Editing a minibinder against inorganic diphosphatase

The target is inorganic diphosphatase from Nocardiaceae: MARHYLGQPVGLVFDRPYGSLHPVHGFRYEANYGYVPGTLAPDGDELDAYYLGPEYPMQTAHGVCIAIVHRHGDDDDKLVVTPTGTDLDNAHIAAAIAFQEIPGRYDIIRH

The starting binder is: MRRYFKDREEFREFLRESFRLYLRLRGLPAPSPAEMEARVTATAARITRRDLREARKWDRRLREVFREQQ

Predicted starting complex, target first:
């Protein structure tokens, strides 16, 4: 389902805005993080998404899905969304999500 | 919370273990028992169902990472 969004415009709601603390682990979100409203991921909740580029807290945004974070051994992919017209290579995506993703334990899937 | 846990104590133990896993990942020292309970209480008051789902998945991944390092 997540791969359907590659190259597509998408709207996001951020329940973990840039700078907020993860409620369980306590690390700081170094990207606006949230979900695509009204979608279902394989786990029954909304589809998760990173919004990369802006380094300030936001409540919502629109952008284009430029990549998918596929965690190894997990059926829960995450969208990588950027402002329209902005692209990031895989190295920049990896750096931007390192606050939450474990190196070597995921793949970045492109359009 | 009843979707995932039998009672409040099982839920609180999950939160303690989740935090311990993260501290191990970062190489950070364990908090005192009092600091741990205060943190768990604060987290329990703020955690959403979505946060809980994500934490359960992430913790599974962390245990796998630590197992593979042994």

All structures and outcomes here come from computed predictions, not measurements.

If the binder carries R53Y, does its predicted binding get stronger?

Prediction: No, it weakens instead. The third helix trades a positive charge for an aromatic ring. Neither this mutant nor the parent, our best design so far, can be placed reliably on the target, so contacts cannot tell us why.

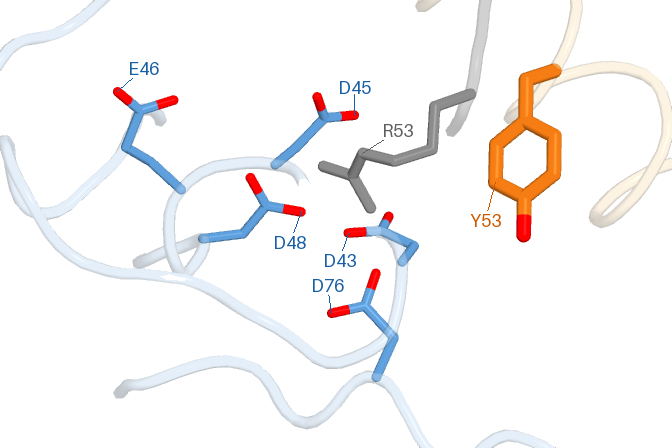
R53Y, with the old side chain gray, the new one orange, and target residues including Asp43, Asp45 and Asp76 blue. Here and below, any dashes link polar atoms that lie close in one sampled model; only those that persist from model to model count as bonds in the text.

Is the mutant with S18P, R49A and R61P expected to be a weaker or stronger partner?

Prediction: Weaker, it appears. There is still no dependable pose, but proline lacks the backbone hydrogen a helix needs and may disrupt the first and third helices here.

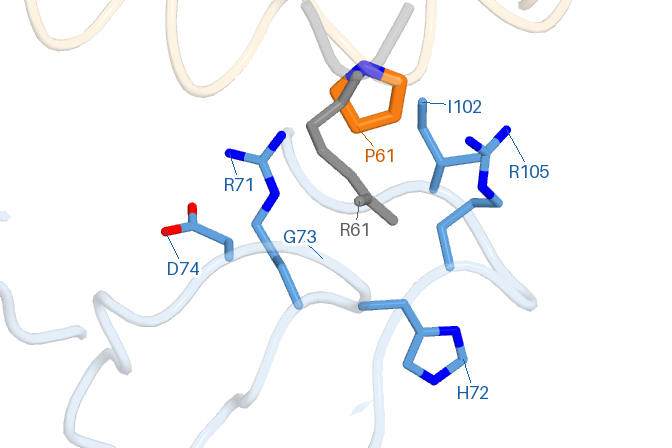
R61P beside target His72, Ile102 and Arg105.

Is modelled binding better after Y22K and R53H, or not?

Prediction: It is worse. The first helix exchanges a ring for a flexible, charged lysine, and the third exchanges arginine for a mostly neutral histidine. Placement remains uncertain, and we cannot blame either edit alone.

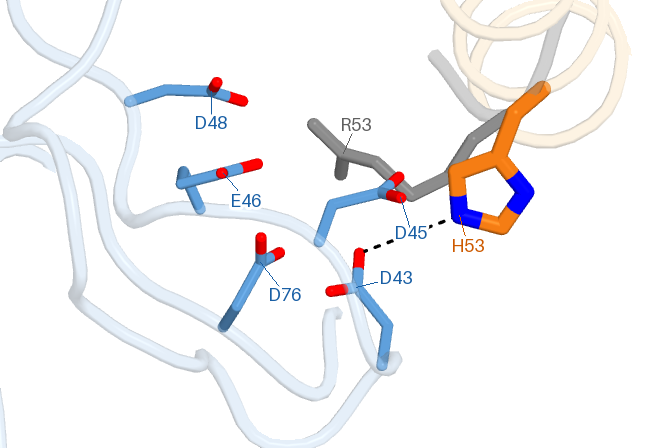
R53H beside target Asp43, Asp48 and Asp76.

W58E with V65Q would impair predicted recognition of the target. True?

Prediction: True, recognition is impaired. Two hydrophobic side chains on the third helix turn polar. That may remove useful packing surface, though we have no trustworthy contacts to check.

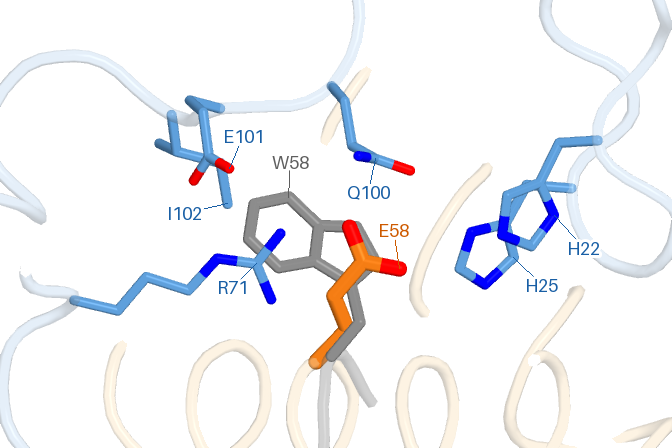
W58E beside target His25, Gln100 and Ile102.

Is the mutant with R53L and E54N predicted to bind better than, worse than, or the same as the parent?

Prediction: Worse. Neighbouring positive and negative charges both leave the third helix. Without a settled pose, the cause stays open.

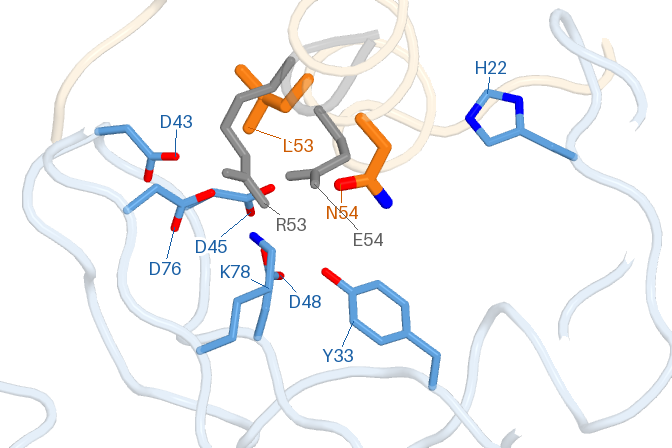
R53L and E54N beside target Asp45, Asp48 and Lys78.

If the binder carries R39E and R53Q, does computed binding strengthen?

Prediction: No, it weakens. A charge is reversed on the second helix and another removed from the third, again with no reliable contacts to interpret. The starting design is still the parent.

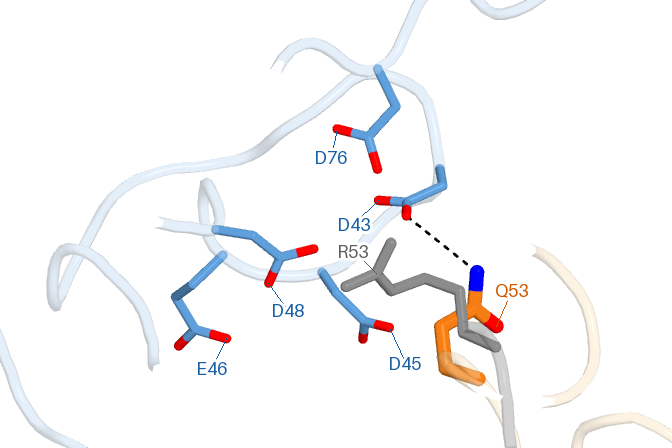
R53Q beside target Asp43, Asp45 and Asp48.

Do L25Y and R61Q make a weaker or stronger partner in the prediction?

Prediction: Stronger, it appears, and this mutant becomes the parent. The binder now has a credible pose. Its Tyr25, on the first helix, grazes target Ile102 and Pro103. Its Gln61, on the third, rests against target Ile102 and hydrogen-bonds to the backbone of target Arg105. A neutral amide plausibly sits better near that arginine than another positive charge, but the two edits are tested only together.

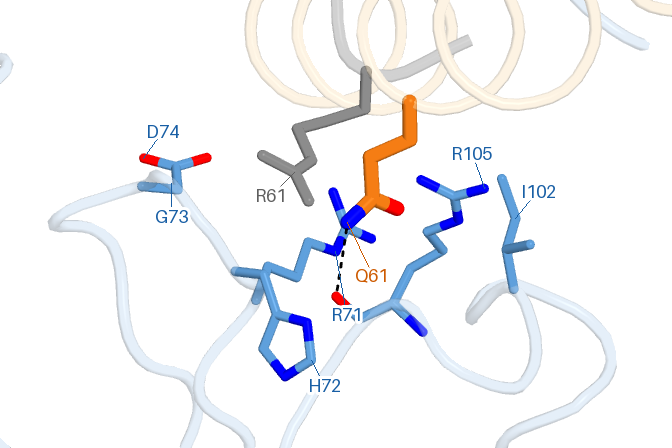
R61Q beside target His72, Ile102 and Arg105.

Is predicted binding better after R50D, or not?

Prediction: It is worse, so the parent stays. Binder Arg50, on the third helix, forms salt bridges with target Asp15 and Asp48, lies against target Tyr35 and hydrogen-bonds to the backbone of target Gly34. With aspartate, the pose becomes uncertain. A short acid probably cannot reach those partners and is repelled by the two aspartates.

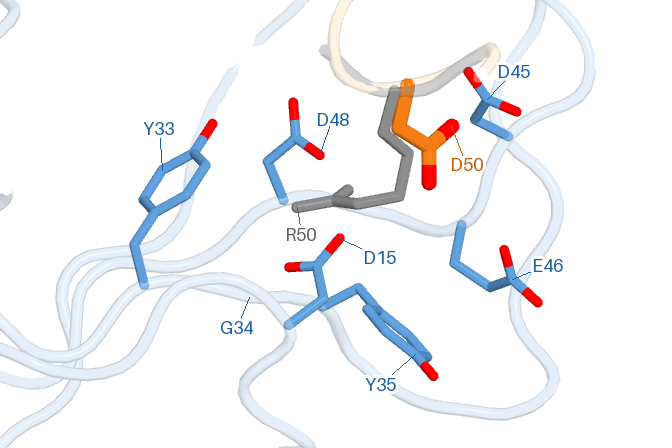
R50D laid onto the parent's pose, beside target Asp15, Gly34, Tyr35 and Asp48.

L15N, F19Y and A55L together would impair modelled recognition. True?

Prediction: Not true; recognition improves, and we keep all three. On the binder's first helix, Asn15 only brushes target Val24, where leucine made fuller contact, while Tyr19 settles against that valine, which phenylalanine only skimmed. On the third helix, Leu55 reaches target His25 as well as the Val24 that alanine touched. Closer packing around this loop may explain the gain, though no edit is isolated. Other contacts shift too: binder Arg60 gains a hydrogen bond to the backbone of target Gly73, and binder Asp59 loses one to target His25.

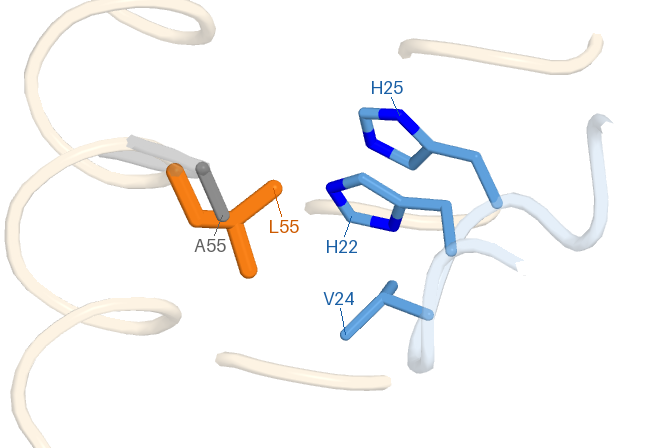
A55L beside target His22, Val24 and His25.

Is computed binding better, worse or the same with E54D?

Prediction: About the same, and the parent stays. On the third helix, either acid forms salt bridges with target Arg71 and Lys78 while sitting near the like charge of target Asp48. In this parent, the shorter side chain seems to do the same job.

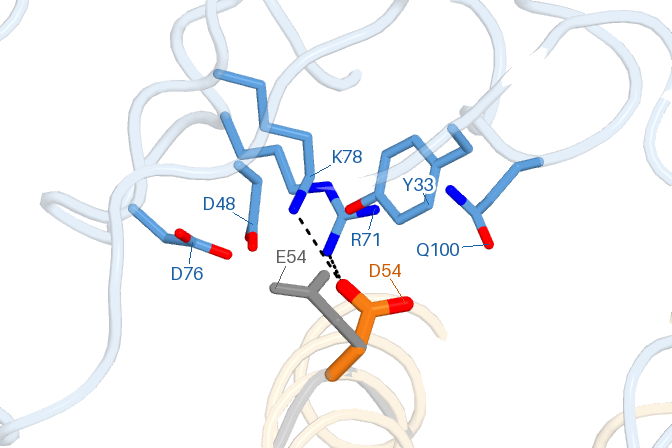
E54D beside target Asp48, Arg71 and Lys78.

If the binder carries R53L as its only new edit, should we expect stronger binding?

Prediction: No, it weakens, and we drop the edit. Binder Arg53 makes salt bridges with target Asp43, Asp45, Asp48 and Asp76, whereas leucine just leans on Asp45. Leaving that acidic patch without this counter-charge is the likely cost.

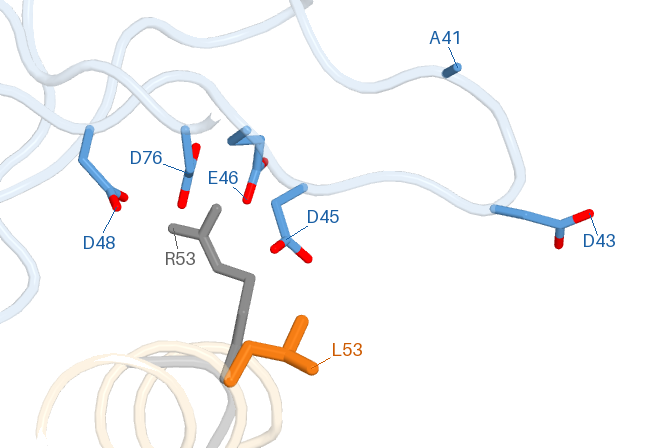
R53L beside target Asp43, Asp45, Asp48 and Asp76.

Is the L62A mutant modelled as a weaker or stronger partner?

Prediction: Stronger, it appears, giving us a new parent. Binder Leu62, on the third helix, presses against target Ile102, which alanine hardly reaches. Meanwhile binder Lys57 gains packing against target Asp76, and binder Gln61 gains a hydrogen bond to the backbone of target His72. Perhaps less bulk lets the helix seat better.

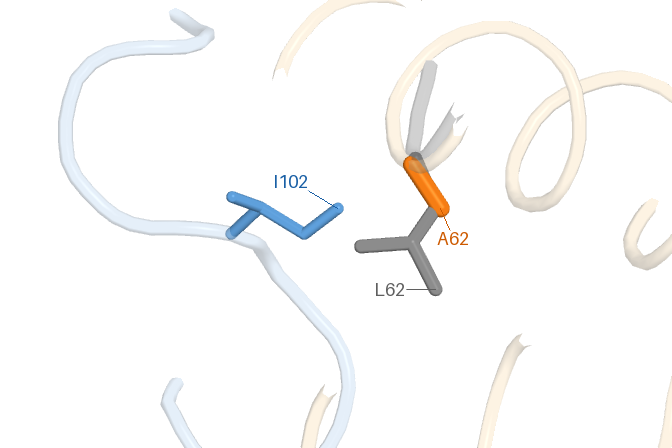
L62A beside target Ile102.

Is predicted binding better after Y22L, T43L and L55Y, or not?

Prediction: It is far worse, and the parent stays. All three positions meet one stretch of the target. Binder Tyr22 lies against target His25 and Phe27. Binder Thr43, on the second helix, touches target Val24 and hydrogen-bonds to the backbone of target Pro23. Binder Leu55 fits among target His22, Val24 and His25. The mutant has no reliable placement. Tyrosine may be too bulky at position 55, but the lost ring at 22 or the larger side chain at 43 could matter as much.

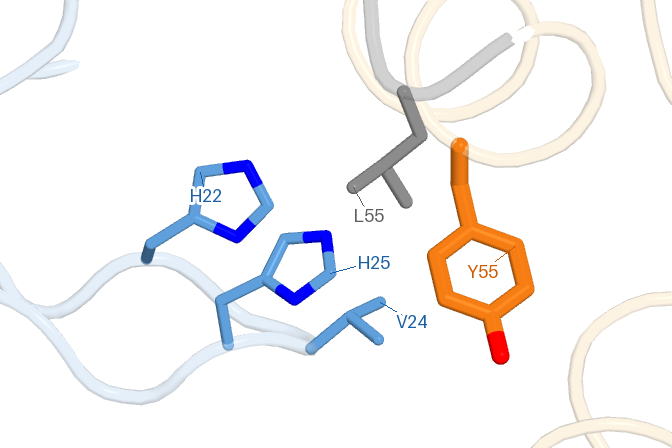
L55Y beside target His22, Val24 and His25.

K57T would impair computed recognition. True?

Prediction: Not true; recognition improves, and the edit is carried forward. Binder Lys57, on the third helix, forms salt bridges with target Asp43, Asp74 and Asp76. Threonine gives these up, but nestles against target Arg71 and Asp74 and hydrogen-bonds to the latter. Nearby, binder Glu54 gains a backbone hydrogen bond with target Arg71, loses its salt bridge to target Lys78 and escapes the like charge of target Asp48. This compact fit seems to outweigh the lost charge pairs.

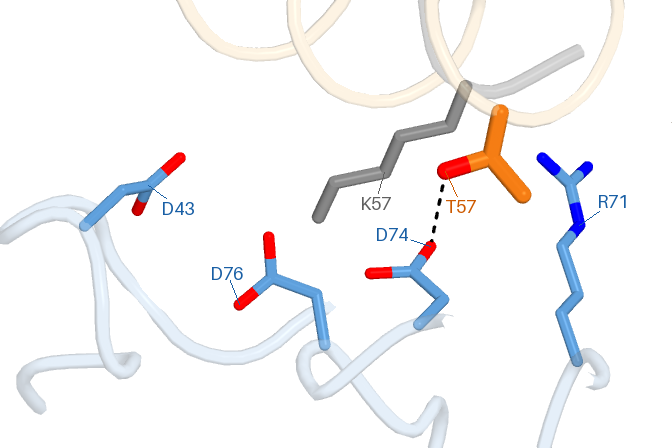
K57T beside target Asp43, Arg71, Asp74 and Asp76.

With T43A and R53L, is predicted binding better, worse or the same?

Prediction: Better, and both edits join the parent. Binder Ala43 still touches target Val24 but loses threonine's packing and hydrogen bond at target Pro23. Binder Leu53 gives up arginine's salt bridges to target Asp43, Asp48 and Asp76, and merely grazes target Asp45. These losses do not explain the gain. R53L alone hurt an earlier parent, so the difference could lie in T43A, in the intervening L62A and K57T, or in their combination.

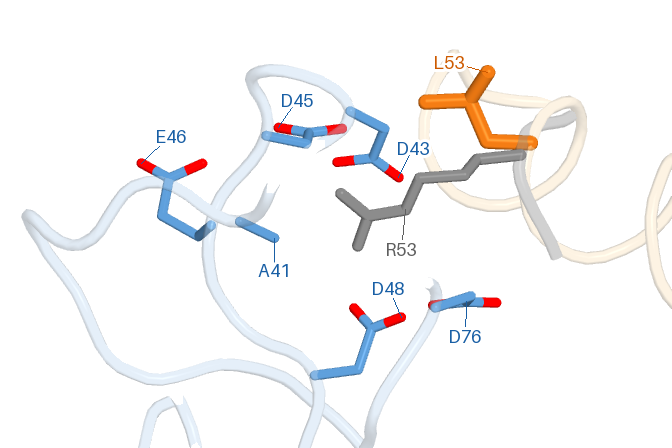
R53L beside target Asp43, Asp45, Asp48 and Asp76.

If the binder carries E54N, does modelled binding get stronger?

Prediction: No, it weakens greatly, and the parent stays. Binder Glu54 lies against target Arg71 and Gln100, holding that arginine with a salt bridge and a backbone hydrogen bond. With asparagine, no convincing pose remains. Since the similarly sized aspartate was tolerated in an earlier parent, the missing negative charge is the likelier cause than the shorter reach.

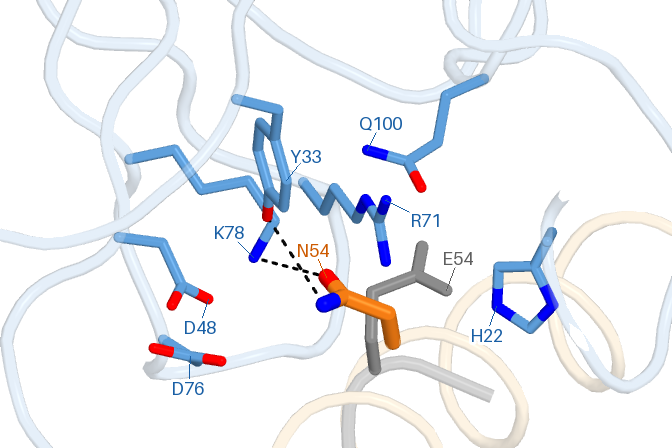
E54N beside target Arg71, Lys78 and Gln100.

The best design carries L15N, F19Y, L25Y, T43A, R53L, A55L, K57T, R61Q and L62A. It is placed confidently and is predicted to bind far better than the start.

Its sequence is: MRRYFKDREEFREFNRESYRLYLRYRGLPAPSPAEMEARVTAAAARITRRDLLELRTWDRQAREVFREQQ

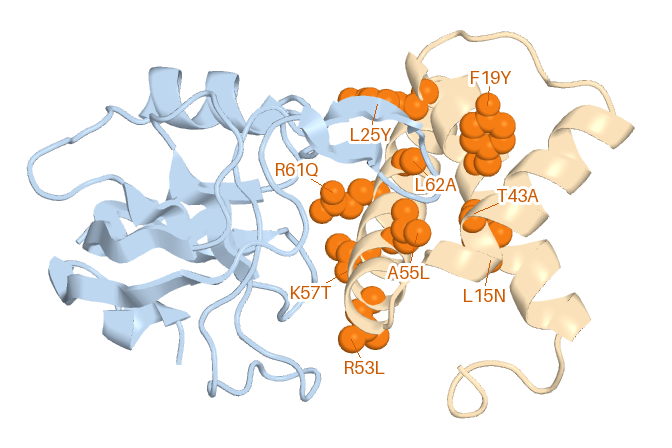
The whole final complex, with the target pale blue, the binder pale orange and side chains that differ from the start as orange spheres.

So what does this target want? The predictions favor an interface carried mainly by the binder's third helix, with arginine at position 50 facing target Asp15 and Asp48, and an acid at 54 facing target Arg71. They favor a small polar threonine at 57 against target Arg71 and Asp74, and little bulk at 62. In the final model, neutral binder Gln61 bonds to the backbone of target Arg105, whose charge is met by binder Glu64 and Glu68, although those two acids are untested.

The favored design also covers target Val24, His25, Phe27 and Ile102 with aromatic and nonpolar side chains, chiefly binder Tyr19, Tyr22, Tyr25, Leu55 and Trp58, each edited only in combination. The predictions argue against reversing the charge at 50 or neutralizing 54 and, less certainly, against prolines within helices or a large ring at 55. Position 53 depends on context, so judge each salt bridge within the design that carries it.